User: The target is a bacterial BrnT family toxin: MNFEWDEAKNRANIKKHGVSCNEAATIFADKNILSLPDEEHSEAEERWVSVGISKTLKVLFVAHLSLTPQNGGTIRIFSARKAEPDEERDYAASAVTPENRTA
The starting binder is a nanobody: EVQLVESGGGLVQPGGSLRLSCAASDYSVIFLQSGWYRQAPGKGREFVAAISNSDVEFYADSVKGRFTISRDNSKNTVYLQMNSLRAEDTAVYYCAALVRGRGVKLYWGQGTQVTVSS

Predicted structure:
Amino acid sequence: MNFEWDEAKNRANIKKHGVSCNEAATIFADKNILSLPDEEHSEAEERWVSVGISKTLKVLFVAHLSLTPQNGGTIRIFSARKAEPDEERDYAASAVTPENRTA
Amino acid sequence: EVQLVESGGGLVQPGGSLRLSCAASDYSVIFLQSGWYRQAPGKGREFVAAISNSDVEFYADSVKGRFTISRDNSKNTVYLQMNSLRAEDTAVYYCAALVRGRGVKLYWGQGTQVTVSS
């Protein structure tokens, strides 16, 4: 899994939200990540929003693309922020035990 | 209610090793993710290491190659093996864990002192 982002957008995201794209990328190591297509913005490229736990133990909401999936995938991150309470609840409700996991 | 209990801190000489443990008081609790922070005198709390629920390990640059995080989900326990300790590793080490409930809740342990001194 490879990650990329625009450095100017990364700096703006840190200033606005206190979250770096580097930290945002770490949510993709969360097996319970909750990802949904962003159909309002999926015109030319597949846009996604994902909610997951970062390496610093924050629940983040990350807007991204999935690029080049045949090569193990590349994720381009646009923005990231702390999840809102309803997003945390959705994440928690979708989180699975081993018996509830989909294969 | 979850309580996190750290152990394994102490006094050690430079170059020595310690192993920290952190266990949940309620053995039925499953961590969504867990890790370690530390706070040295006069400094803010800093990230040390974390392990994801897919066993991906994250380390602060200052500890890479010297510290190893691991976990045992059957015991709701996370470990930090600290090797090649230096004076600058002296700090209170805090376990942190995220637990699933109605949402996601972060718990901190009480901290365990690690002192690296000749």
């Amino acid at each position: 899994m490879n990650f990329e982002w625009d450095e100017a957008k990364n700096r703006a995201n840190i200033k606005k939200h206190g979250v770096s794209c580097n930290e945002a990328a770490t949510i993709f190591a969360d097996k319970n990540i909750l990802s949904l297509p962003d159909e309002e913005h999926s015109e030319a490229e597949e846009r996604w929003v994902s909610v997951g736990i970062s390496k610093t133990l924050k629940v983040l909401f990350v807007a991204h693309l999935s690029l080049t999936p045949q090569n193990g995938g590349t994720i381009r991150i646009f923005s990231a922020r702390k999840a809102e309470p309803d997003e945390e609840r959705d994440y928690a409700a979708s989180a699975v035990t081993p018996e509830n996991r989909t294969a | 209610e979850v309580q996190l209990v750290e152990s394994g801190g102490g006094l050690v000489q430079p170059g020595g090793s310690l192993r920290l443990s952190c266990a949940a008081s309620d053995y039925s609790v499953i961590f969504l993710q867990s890790g370690w922070y530390r706070q040295a005198p006069g400094k803010g709390r800093e990230f040390v290491a974390a392990i994801s629920n897919s066993d991906v390990e994250f380390y602060a640059d200052s500890v890479k190659g010297r510290f190893t995080i691991s976990r045992d989900n059957s015991k709701n326990t996370v470990y930090l093996q600290m090797n090649s300790l230096r004076a600058e590793d002296t700090a209170v080490y805090y376990c942190a864990a995220l637990v699933r409930g109605r949402g996601v809740k972060l718990y901190w342990g009480q901290g365990t002192q690690v002192t690296v001194s000749s």
How does it sit?

Expert: Structures are modelled, and computation alone decides whether binding rises, falls or holds. Numbering is sequential along each chain, not by an antibody scheme.

The binder's Leu32 and Gln33 in CDR1 and Leu98 in CDR3 gather around the target's strand residue Ile53, the latter two also touching Leu57. CDR2 lies against target Ala29 to Lys31, framework Tyr37 and Phe47 meet the Lys55–Thr56 loop, and CDR3 reaches the helix carrying Tyr91. This design is our first template, the best so far, on which mutants are built.

User: Suppose we change binder leucine 32 to phenylalanine. What happens to binding?

Expert: It would likely weaken sharply. Leu32 packs against target Ile53, whereas the mutant has no reliable placement. The ring may be too bulky here.

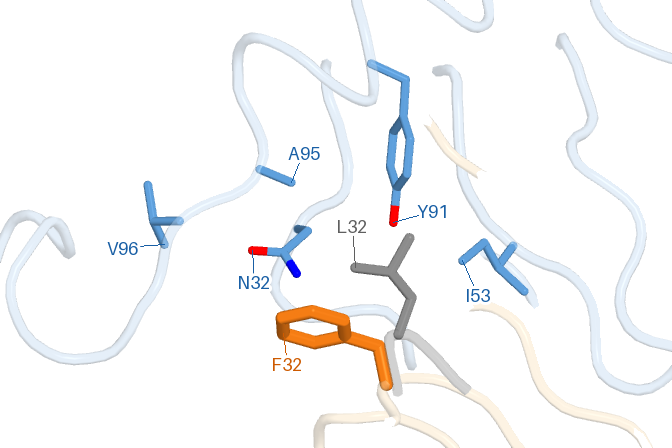
Leucine 32 to phenylalanine near target Ile53 and Tyr91, with the old side chain gray, the new orange and target residues blue. Dashes in these pictures mark polar contacts in a single prediction; a bond that most other predictions lack is treated as absent in the text.

User: Does leucine 98 to glutamate leave binding intact?

Expert: No, it is predicted to impair it severely. Leu98 covers target Ile53 and Leu57, and the mutant does not dock convincingly. That hydrophobic patch probably suits a charge poorly.

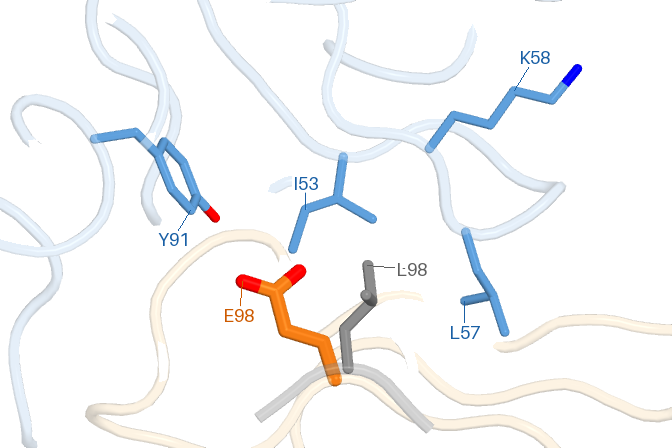
Leucine 98 to glutamate near target Ile53 and Leu57.

User: Tell me whether serine 54 to tyrosine, with glycine 103 to threonine, makes binding better or worse.

Expert: Far better, by prediction. In CDR2, Ser54 touches target Lys31 and hydrogen-bonds to Ala29's backbone. Tyr54 keeps Lys31, packs against target Pro98 and bonds to Val96's backbone instead. In CDR3, Thr103 rests on target Arg89, which glycine only grazes. The added reach plausibly outweighs contacts lost elsewhere, though neither replacement can be credited alone. This becomes the template.

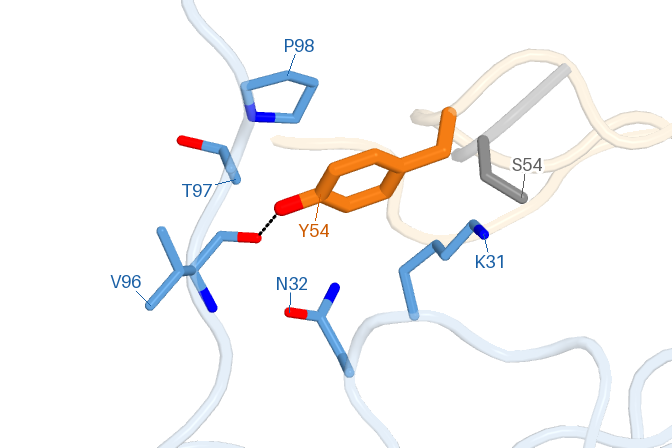
Serine 54 to tyrosine near target Lys31, Val96 and Pro98.

User: How does valine 56 to isoleucine, with threonine 103 to isoleucine, change affinity?

Expert: It probably lowers it greatly. Val56 skims target Ala29 and Thr103 meets Arg89, but the mutant's position is uncertain. Either added bulk or the lost hydroxyl could be responsible.

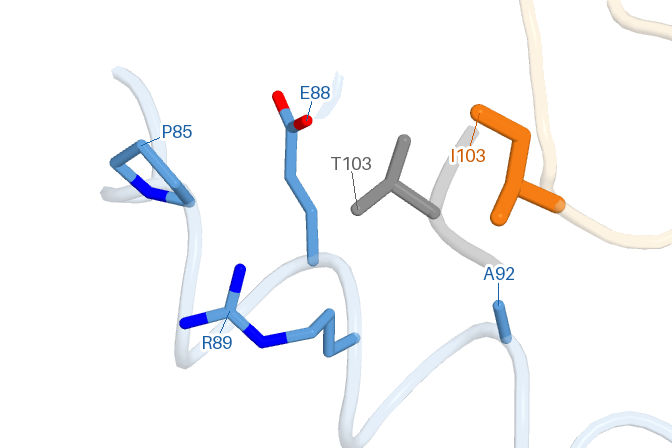
Threonine 103 to isoleucine near target Glu88 and Arg89.

User: Would the asparagine 53 to threonine mutant bind less well than the template?

Expert: Yes, much less well in the model. Asn53 touches target Pro98, while Thr53 packs on Lys31 and bonds to its backbone. Binder Tyr54 gains target Ala29 but loses Val96 and Pro98, suggesting that CDR2 slips from a better position.

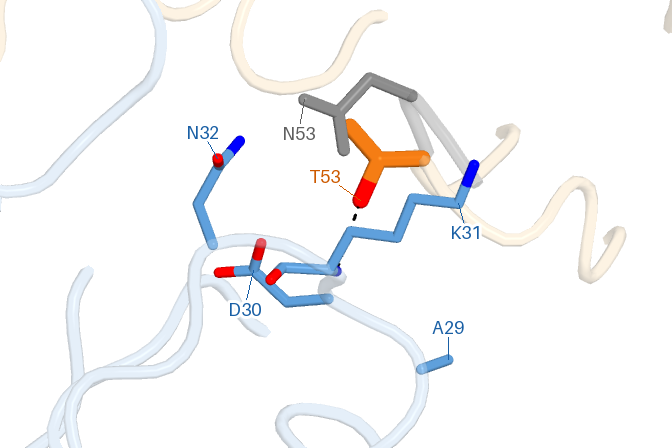
Asparagine 53 to threonine near target Ala29 and Lys31.

User: Suppose we change valine 104 to arginine. What then?

Expert: Binding would probably fall steeply. CDR3's Val104 nestles against target Val59, Tyr91 and Ala92, and no dependable arrangement emerges with arginine. A long, charged side chain seems ill suited to this nonpolar spot.

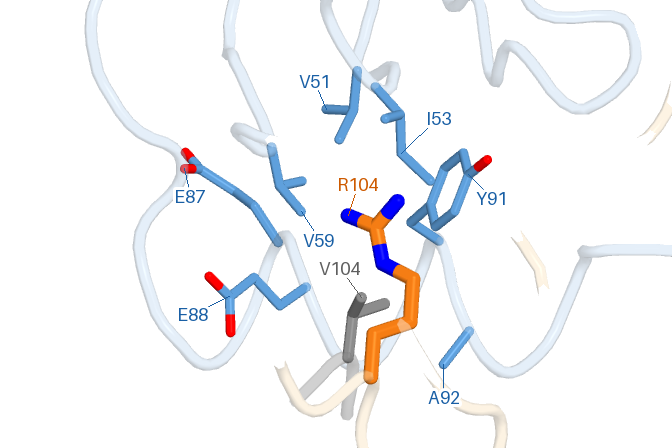
Valine 104 to arginine near target Val59, Tyr91 and Ala92.

User: Does leucine 106 to glutamate preserve binding?

Expert: Yes, and it is predicted to improve it. CDR3's Leu106 now only brushes target Leu57, and Glu106 makes no lasting contact. Binder Tyr37 gains packing against target Thr56, but the contacts don't clearly explain the improvement. This mutant is the new template.

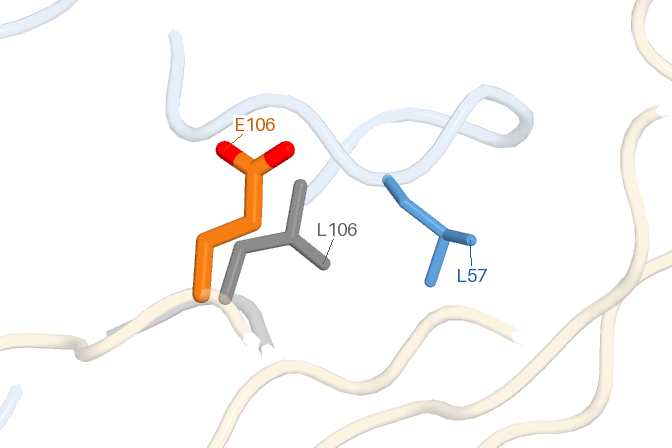
Leucine 106 to glutamate near target Leu57.

User: Is binding better or worse with leucine 98 to glutamine?

Expert: The prediction is far worse. Leucine's packing on target Ile53 and Leu57 gives way to an unresolved complex. Glutamine is neutral, so charge alone seems not to explain the glutamate result.

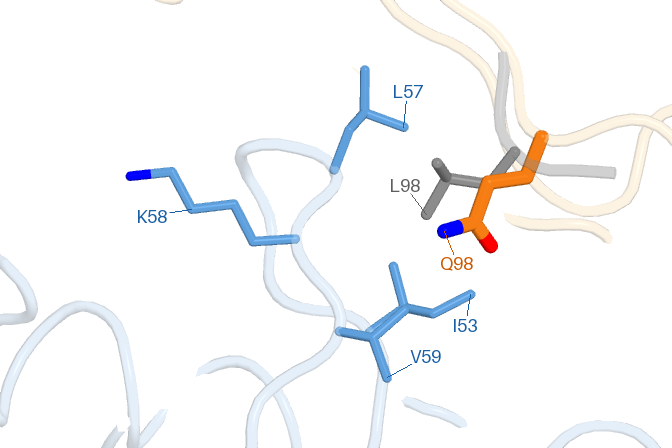
Leucine 98 to glutamine near target Ile53 and Leu57.

User: How does leucine 32 to isoleucine, with glutamine 33 to proline, affect affinity?

Expert: It likely drops a great deal. Both original residues touch target Ile53, and Gln33 also meets Leu57 and bonds to Ser54's backbone. The mutant cannot be placed with confidence. Proline cannot donate a hydrogen bond and isoleucine branches differently, so either may matter.

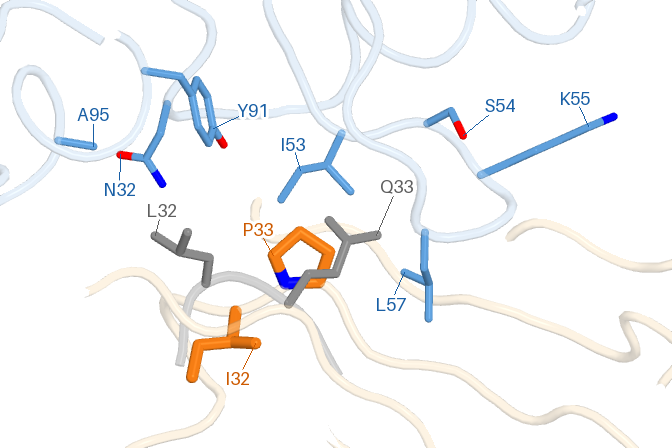
Leucine 32 to isoleucine and glutamine 33 to proline near target Ile53, Ser54 and Leu57.

User: Would asparagine 53 to leucine, with phenylalanine 58 to aspartate, bind less well?

Expert: Yes, a large loss is expected. The binder docks differently: position 53 trades target Pro98 for Trp48, and CDR2's position 58 leaves Ala29 and Lys55 for a salt bridge with Lys31. The new contacts apparently fail to compensate.

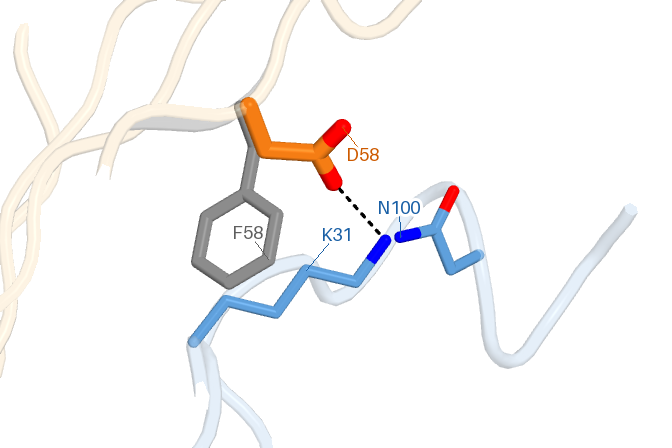
Phenylalanine 58 to aspartate near target Lys31.

User: Suppose we introduce valine 56 to phenylalanine and leucine 98 to phenylalanine. What happens?

Expert: Binding would likely be much weaker. Val56 hardly reaches target Ala29, while Leu98 sits on Ile53 and Leu57. With both rings, the model finds no trustworthy fit. Crowding is plausible, but could arise at either position.

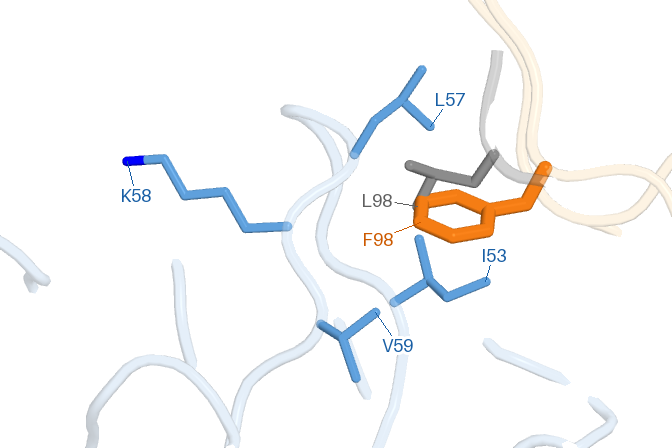
Leucine 98 to phenylalanine near target Ile53 and Leu57.

User: Does glutamine 33 to threonine leave binding intact?

Expert: No, predicted binding declines. Thr33 still packs against target Ile53 and Leu57 but lacks glutamine's hydrogen bond to the backbone of target Ser54, presumably because it is too short.

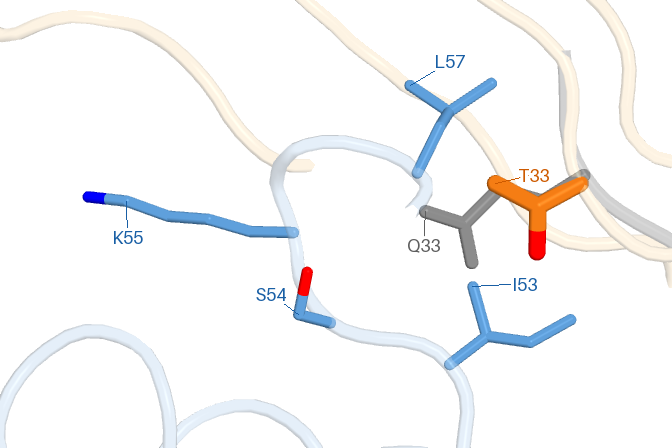
Glutamine 33 to threonine near target Ile53, Ser54 and Leu57.

User: Tell me whether tyrosine 54 to leucine binds better or worse than the template.

Expert: Far worse, as computed. Leu54 lies against target Ala29, Asp30 and Lys31, giving up tyrosine's hold on Val96 and Pro98. Binder Gln33 also loses target Ser54 and Leu57. Tyrosine's long, hydroxyl-tipped ring appears to anchor the binder in a way leucine cannot.

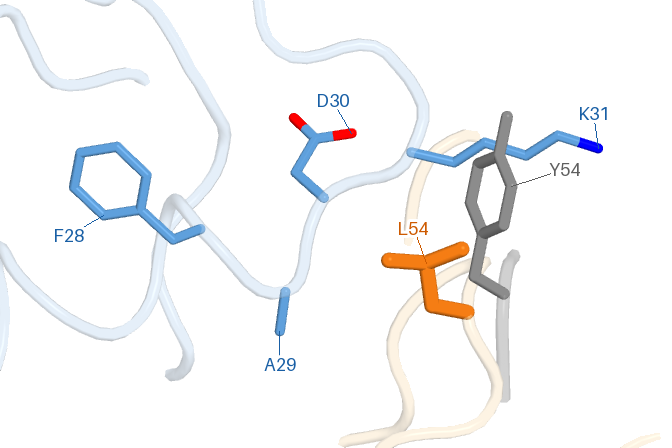
Tyrosine 54 to leucine near target Ala29, Asp30 and Lys31.

User: How does leucine 32 to valine, with phenylalanine 58 to glutamate, change affinity?

Expert: It probably reduces it drastically. Leu32 meets target Ile53, Phe58 meets Ala29 and Lys55, and the mutant has no clear docking position. Both replacements remove hydrophobic surface, and their effects cannot be separated.

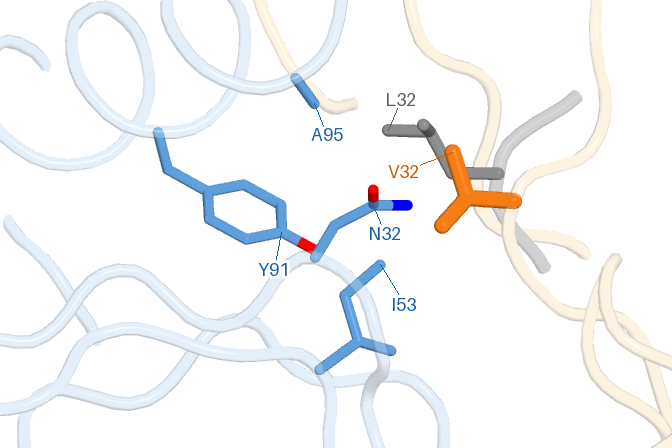
Leucine 32 to valine near target Ile53 and Tyr91.

User: Would the arginine 102 to serine mutant bind less well?

Expert: No, about as well, by prediction. Either residue at this CDR3 position merely grazes target Arg89 and Ala92, so the side chain probably contributes little. The template keeps arginine.

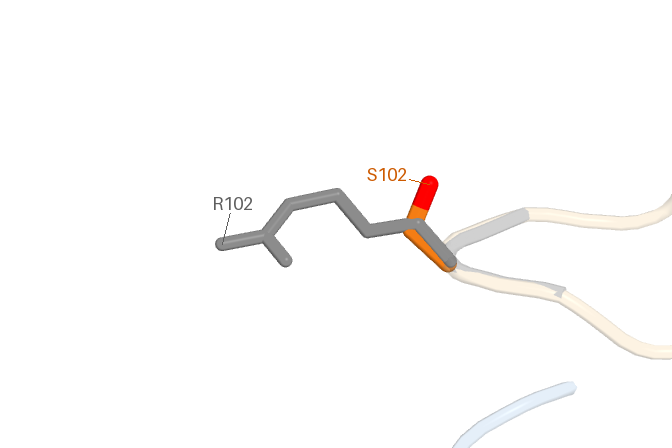
Arginine 102 to serine, with no target residue close enough to draw.

User: Suppose we change phenylalanine 58 to tryptophan. How does binding respond?

Expert: It would probably weaken. Trp58 retains target Lys55 but loses Ala29, and binder Ala50 parts from target Leu57. The larger ring seems to fit less snugly.

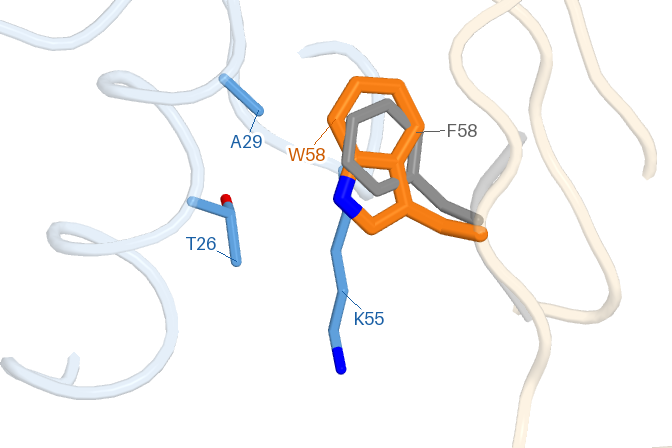
Phenylalanine 58 to tryptophan near target Ala29 and Lys55.

User: Does binding survive leucine 98 to proline?

Expert: It is predicted to suffer badly. Where leucine packs on target Ile53 and Leu57, the proline mutant yields no credible complex. Proline is shorter and constrains the backbone, so being nonpolar is probably not enough here.

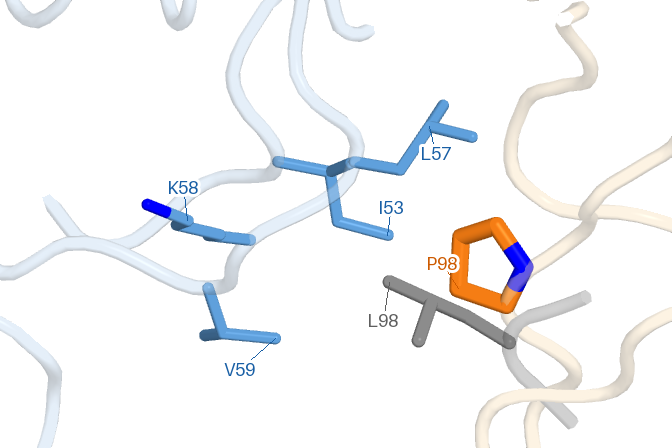
Leucine 98 to proline near target Ile53 and Leu57.

User: Which design is best overall?

Expert: The one carrying serine 54 to tyrosine, glycine 103 to threonine and leucine 106 to glutamate. It has a confidently modelled interface and is predicted to bind far better than the start.

Its sequence is: EVQLVESGGGLVQPGGSLRLSCAASDYSVIFLQSGWYRQAPGKGREFVAAISNYDVEFYADSVKGRFTISRDNSKNTVYLQMNSLRAEDTAVYYCAALVRGRTVKEYWGQGTQVTVSS

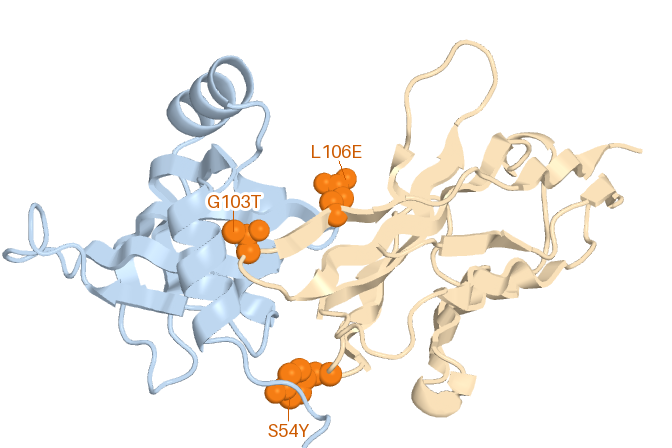
The final complex, with the target pale blue, the binder pale orange and side chains differing from the start as orange spheres.

User: What does this target want from a binder?

Expert: The predictions favor close hydrophobic packing around target Ile53 and Leu57, supplied by binder Leu32 and Leu98, with Gln33 reaching the backbone of target Ser54. Framework Tyr37 and Phe47 hold the neighboring loop.

In CDR2, they favor Tyr54 spanning target Lys31, Val96 and Pro98, with Asn53 beside it, and Phe58 against target Ala29 and Lys55. In CDR3, compact Val104 suits target Val59 and Tyr91, while Thr103 meets the helix, though its own contribution is unclear. At the margins, binder position 102 tolerates serine and 106 prefers glutamate to leucine.

They argue against polar residues or proline at binder position 98, arginine at 104, larger rings at 32 and 58, and shorter side chains at 33 and 54.